Interviewer: The target is an EAL domain-containing protein from Vibrio, possibly just one domain of it: LIISIGDWVLEQACLQLSRWQSDFQYLTLSVNVSYKQFTHPDFVTKVESVLERYPILPGTLKLELTETLLVDDIELTIAHMQALKVRGIIFSLDDFGTGYSSLQYLKRLPISQIKIDRSFVSELEDNPNDQSIVTATIAMAKALGIDVIAEGVET

The starting design is a 66-residue minibinder: GADRYFRLVSFEPDDEDREATFTFELLDGRRVELIMAAPDPDVEVYAEASYLGDNTYDITLRAEER

Backbone model:
Amino acid sequence: LIISIGDWVLEQACLQLSRWQSDFQYLTLSVNVSYKQFTHPDFVTKVESVLERYPILPGTLKLELTETLLVDDIELTIAHMQALKVRGIIFSLDDFGTGYSSLQYLKRLPISQIKIDRSFVSELEDNPNDQSIVTATIAMAKALGIDVIAEGVET
Amino acid sequence: GADRYFRLVSFEPDDEDREATFTFELLDGRRVELIMAAPDPDVEVYAEASYLGDNTYDITLRAEER
Repeated sequence: LIISIGDWVLEQACLQLSRWQSDFQYLTLSVNVSYKQFTHPDFVTKVESVLERYPILPGTLKLELTETLLVDDIELTIAHMQALKVRGIIFSLDDFGTGYSSLQYLKRLPISQIKIDRSFVSELEDNPNDQSIVTATIAMAKALGIDVIAEGVET
Repeated sequence: GADRYFRLVSFEPDDEDREATFTFELLDGRRVELIMAAPDPDVEVYAEASYLGDNTYDITLRAEER
């Protein structure tokens, strides 16, 4: 059921983006994609078929993935990301900063953005070792051309 | 970091489950409507918006089973 719901959300996202693009060219739409959905063998084909039904401007659809995706099947993840990147899909990695596994694969992932919890960044002044690790991670992301977003709770 | 000036202004679910409308107000006062076609009655839809800077806005769309 969650795969079916996720497929519906992707279709709705593309439908809505196609409606917006004549009036709101600077809007992007982000969709959280579960590990099970992203690693399904048909996922790339399903997304490509939706993009044919609802053409969108490249760079306006962003798929948000969590760091847990990297643990189970990095090679499949990279392959699917590369296939969809050719179609103009943007990838973001959520909840970054929870461990070393993300750093191991950051160079290989064709992602455009990582999101770091703002509360984690604010705690850096109390821990020099954590401060050094985050600074190095941000520098590496920037050197790889990856945008770094500090994200926190909004009202 | 990104500033979040862009908020959900209204959320109007139809209990008859045909459409959910999310209205977001941009910093320049324009309003963006996200209209979700009639979902399965067992599915809840969520949307939130962020301003990323440089006149760029991002809307995150989620759905989950009730």

Where do they meet?

Designer: The binder's fifth strand pairs with the target's strand at Thr28 and Ser30. Its third strand lies against the target's helical Gln12, Gln16 and Trp20, with Trp8 and the loop residue Phe24 on either side. All structures and outcomes here are model predictions, so experiments might show something different.

Interviewer: The first trial changes the binder's methionine 36 to serine and isoleucine 59 to alanine. What happens?

Designer: Predicted binding is weaker. Met36, in the third strand, packs against the target's Trp8 and Gln12, and Ile59, in the fifth, against its Trp20 and Leu29. The smaller replacements give no reliable pose, plausibly because hydrophobic packing is lost.

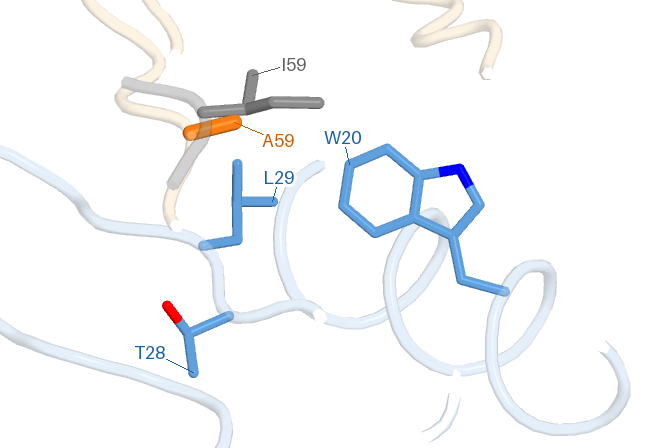
Isoleucine 59 to alanine beside the target's Trp20, Thr28 and Leu29, with the old side chain gray, the new one orange and target residues blue. Each close-up shows one of several predicted models, with close polar atoms joined by dashes; some don't hold up in repeat predictions, and the text doesn't count them.

Interviewer: What about arginine 31 to tyrosine?

Designer: Predicted affinity is about the same. Either side chain at this third-strand position only grazes the target's Phe24, so the starting design remains the running best.

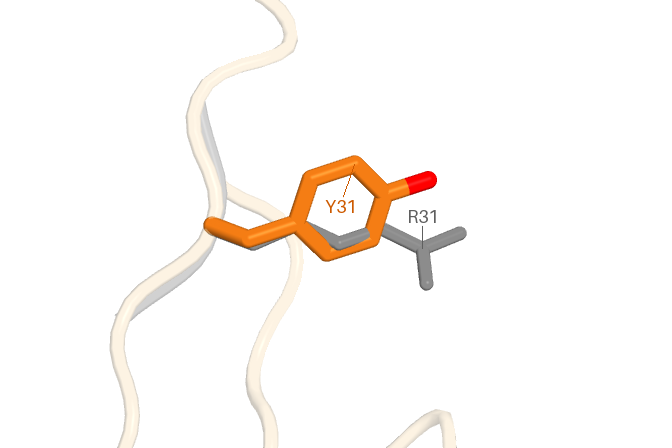
Arginine 31 to tyrosine, with no target residue near enough to draw.

Interviewer: And arginine 7 to lysine with alanine 63 to leucine?

Designer: The pair is computed to be unfavorable, and the binder's placement becomes uncertain. Arg7 has no steady target contact, while Ala63, in the fifth strand, sits against the target's Trp8. Leucine may be too bulky there, though neither substitution is isolated.

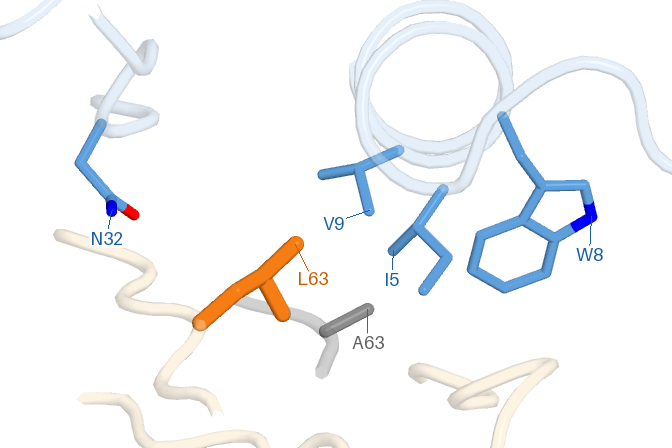
Alanine 63 to leucine near the target's Ile5, Trp8, Val9 and Asn32.

Interviewer: How about alanine 2 to aspartate with arginine 30 to phenylalanine?

Designer: Predicted affinity decreases. The binder's Ala2 is in a loop without steady contact, and its Arg30 rests on the target's Phe24. A ring could pack there in principle, but no dependable pose emerges, and the contacts don't say why.

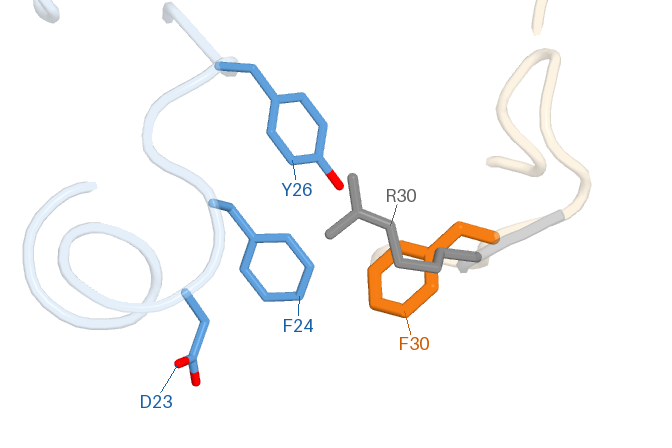
Arginine 30 to phenylalanine near the target's Asp23, Phe24 and Tyr26.

Interviewer: What does tyrosine 57 to tryptophan do?

Designer: It is predicted to destabilize the complex. Tyr57 makes backbone hydrogen bonds to the target's Tyr26 and Thr28 and leans on its Leu27. Tryptophan leaves the binding mode unresolved, perhaps because its larger ring disturbs the strand pairing.

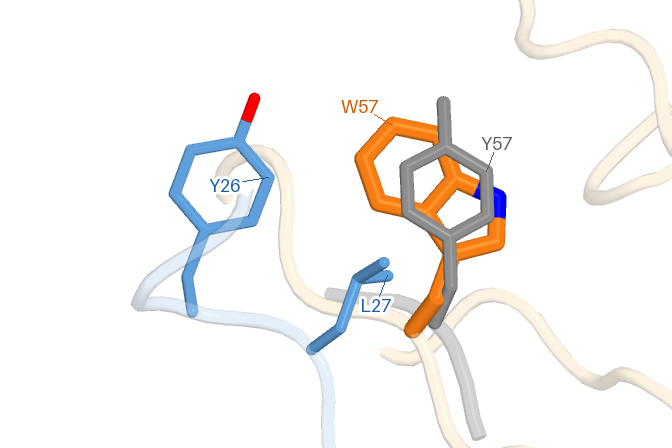
Tyrosine 57 to tryptophan beside the target's Tyr26 and Leu27.

Interviewer: Take arginine 30 to lysine, glutamate 33 to tyrosine and isoleucine 35 to valine together.

Designer: Predicted binding hardly changes, so we stay with the starting design. Lysine still lies on the target's Phe24. Positions 33 and 35 hydrogen-bond to the target's Trp20 and Gln16 through the backbone, which probably explains their tolerance of new side chains.

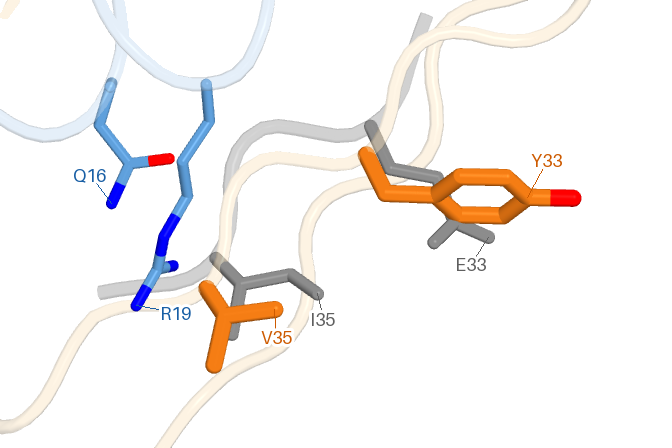
Isoleucine 35 to valine and glutamate 33 to tyrosine near the target's Gln16 and Arg19.

Interviewer: What comes of alanine 2 to lysine with leucine 52 to glutamate?

Designer: Predicted affinity increases, making this the running best. Leu52, in the fourth strand, has no steady partner, whereas glutamate forms a salt bridge with the target's Lys62. Lys2 merely brushes the target's Glu154. The bridge is the likelier cause, though unproven, and the gain comes despite lost contacts with the target's Trp20 and Phe24.

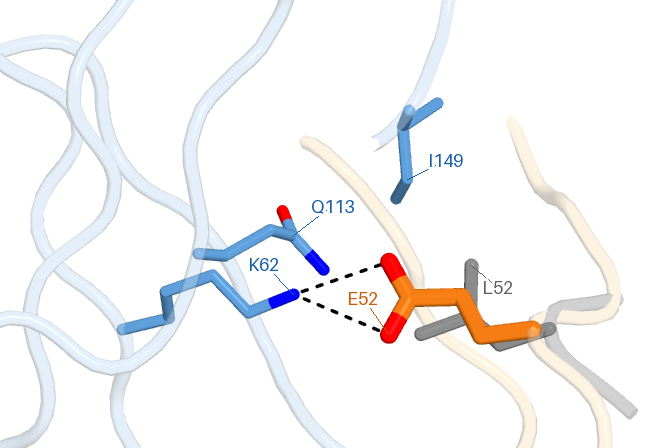
Leucine 52 to glutamate near the target's Lys62, Gln113 and Ile149.

Interviewer: On that design, what about leucine 61 to isoleucine?

Designer: It is computed to be roughly neutral and isn't kept. Both residues touch the target's Ala13 and pair with its Ser30 backbone. Isoleucine trades the target's Leu29 for Val9 and Val31, apparently an even hydrophobic exchange.

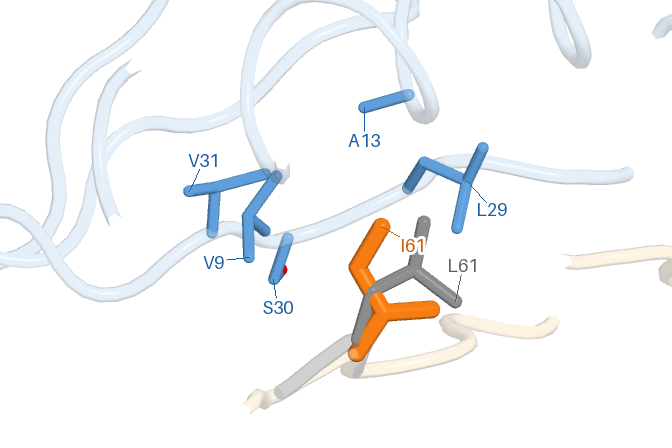
Leucine 61 to isoleucine among the target's Val9, Ala13, Leu29, Ser30 and Val31.

Interviewer: And methionine 36 to asparagine with isoleucine 59 to valine?

Designer: Predicted binding is far weaker, with no trustworthy pose. Met36 covers the target's Trp8, and Ile59 its Leu29. As in the first trial, position 36 turns polar and position 59 shrinks. That suggests at least one needs its hydrophobic bulk, but not which.

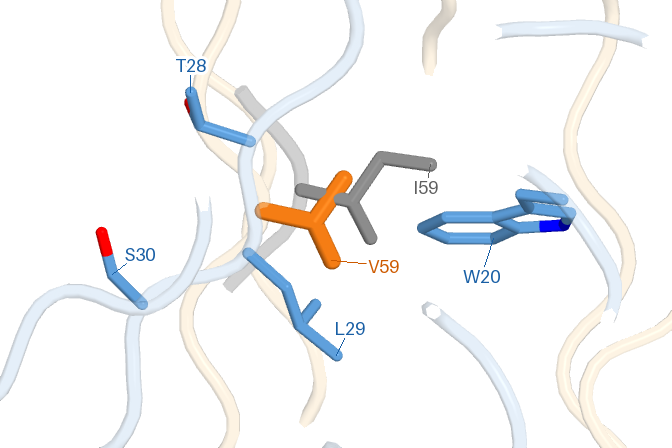
Isoleucine 59 to valine near the target's Trp20, Thr28, Leu29 and Ser30.

Interviewer: What about alanine 49 to glycine?

Designer: This substitution is predicted to stabilize the complex, and it joins the running best. Neither residue steadily touches the target from this fourth-strand position. Elsewhere, the binder's Met36 shifts from the target's Trp8 toward Val9 and Gln12, and its Glu33 regains a backbone bond to the target's Trp20. The effect may be indirect, and the contacts don't settle it.

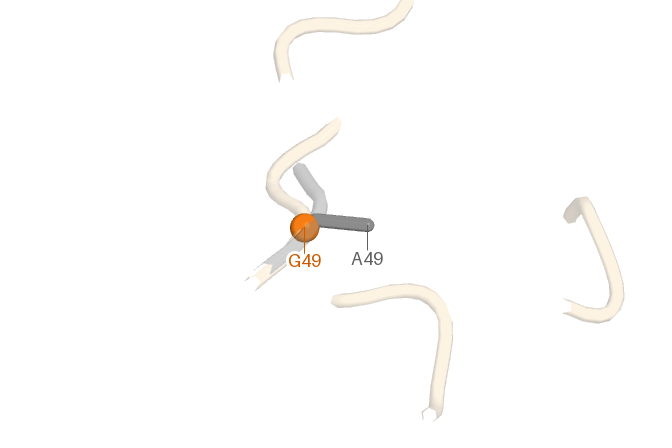
Alanine 49 to glycine, with no target residue close enough to show.

Interviewer: Now take lysine 2 to aspartate, leucine 26 to phenylalanine and alanine 37 to glutamine.

Designer: Together they are computed to be favorable, and all carry forward. In the second strand, Leu26 contacts the target's Tyr26, while phenylalanine meets its Phe24, ring against ring. Gln37 keeps alanine's backbone bonds to the target's Trp8 and Gln12, and position 2 stays free. The binder's Phe6 and Tyr57 also gain packing on the target's Leu27. Better aromatic packing may help, but no single substitution can be credited.

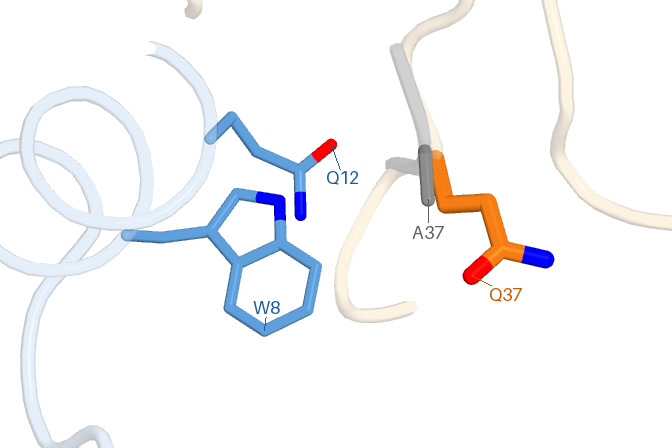
Alanine 37 to glutamine beside the target's Trp8 and Gln12.

Interviewer: How does arginine 30 to tyrosine fare?

Designer: Predicted affinity holds about level, so arginine stays. It only skims the target's Asp23 and Phe24 here, while tyrosine settles onto Phe24 without evident benefit. Since this ring is tolerated and Asp2 is now in the running best, their earlier counterparts' joint setback remains unexplained.

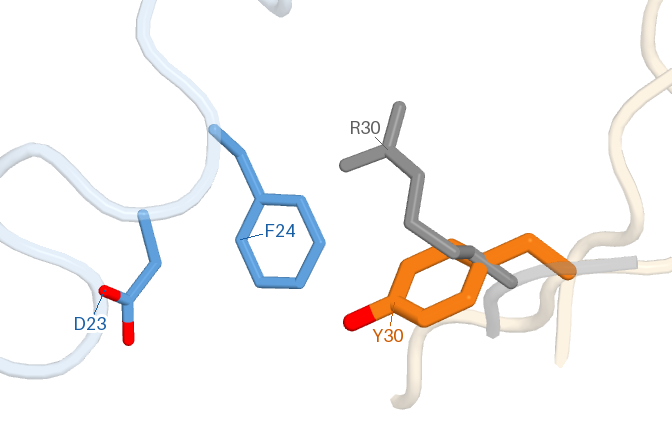
Arginine 30 to tyrosine beside the target's Asp23 and Phe24.

Interviewer: What about leucine 34 to histidine with asparagine 55 to leucine?

Designer: They are predicted to destabilize the complex greatly, leaving no credible pose. Leu34, in the third strand, nestles against the target's Gln16 and Trp20, whereas the loop residue Asn55 scarcely reaches its Tyr26. Polar histidine in a packed position is the likelier culprit, though it isn't tested alone.

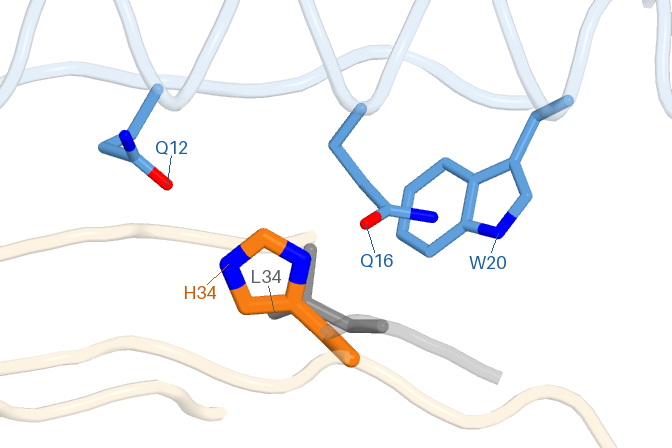
Leucine 34 to histidine near the target's Gln12, Gln16 and Trp20.

Interviewer: And proline 13 to arginine with leucine 61 to isoleucine?

Designer: Predicted binding is stronger, and both enter the running best. Ile61 again swaps the target's Leu29 for Val9 and Val31. Position 13, in the first strand, has no steady contact before or after. Removing proline might help that strand, since isoleucine alone was neutral earlier, but the surrounding design has changed too.

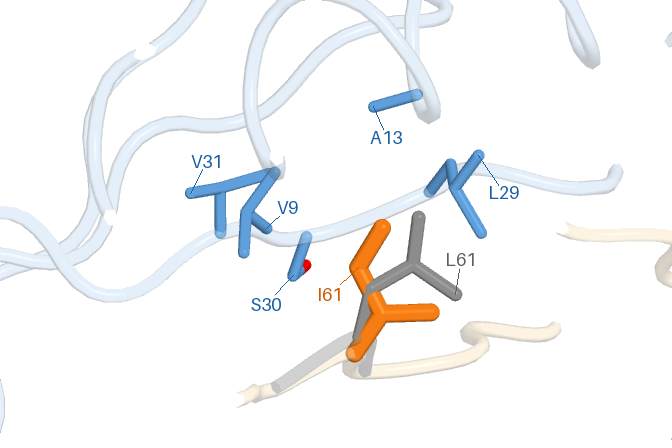
Leucine 61 to isoleucine with the target's Val9, Ala13, Leu29, Ser30 and Val31.

Interviewer: What follows from alanine 38 to leucine, aspartate 40 to serine and valine 43 to isoleucine?

Designer: The set is computed to be about neutral and is left behind. Leucine turns a glancing loop contact with the target's Trp8 into real packing, and position 40 stays unengaged. Isoleucine, like valine, rests on the target's Ile5. Extra hydrophobic bulk here seems to add little.

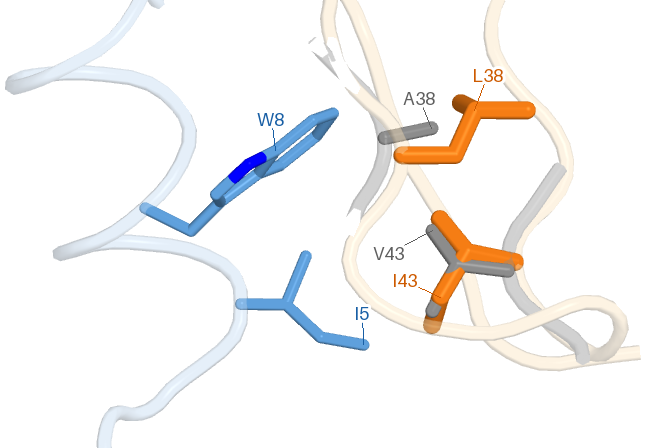
Valine 43 to isoleucine and alanine 38 to leucine near the target's Ile5 and Trp8.

Interviewer: And leucine 27 to arginine with valine 43 to isoleucine?

Designer: Predicted affinity is essentially unchanged, so neither is kept. The binder's loop position 27 makes no steady contact either way, and Ile43 now only grazes the target's Ile5.

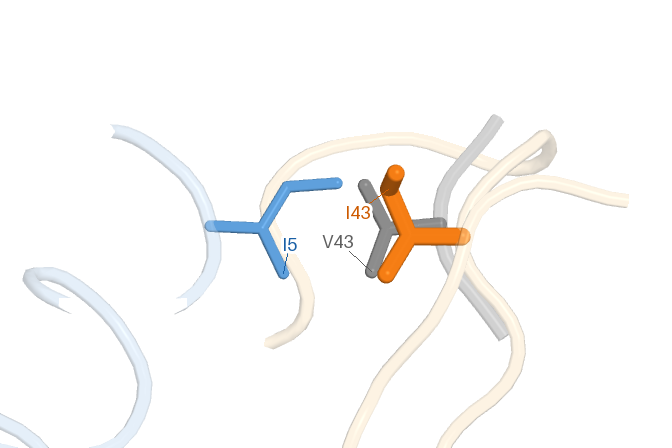
Valine 43 to isoleucine beside the target's Ile5.

Interviewer: Which design is best overall?

Designer: The one carrying Asp2, Arg13, Phe26, Gln37, Gly49, Glu52 and Ile61, whose predicted binding is far stronger than at the start: GDDRYFRLVSFERDDEDREATFTFEFLDGRRVELIMQAPDPDVEVYAEGSYEGDNTYDITIRAEER

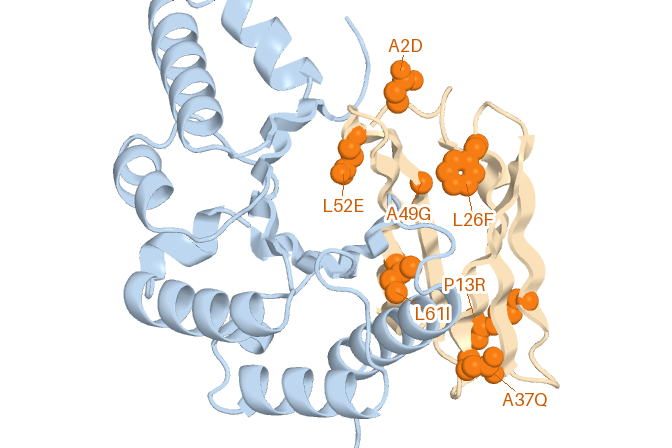
The whole final complex, with the target pale blue, the binder pale orange and side chains that differ from the start as orange spheres.

Interviewer: So what does this target want from a binder?

Designer: The predictions favor a strand, binder positions 57 to 61, paired with the target's backbone from Tyr26 to Ser30, with tyrosine at 57, isoleucine at 59 and isoleucine or leucine at 61. They favor hydrophobic Val32, Leu34 and Met36 along the target's face from Trp20 to Trp8, and small Ala63 beside that Trp8. The best design also sets Phe26 against the target's Phe24, and Glu52 against its Lys62 and Lys115. Glycine is preferred to alanine at 49, while binder positions 31, 33, 35 and 43 tolerate the changes tried.

The predictions argue against tryptophan at 57. Less certainly, because these came in pairs, they argue against polar residues at 34 or 36, a smaller one at 59 and a larger one at 63.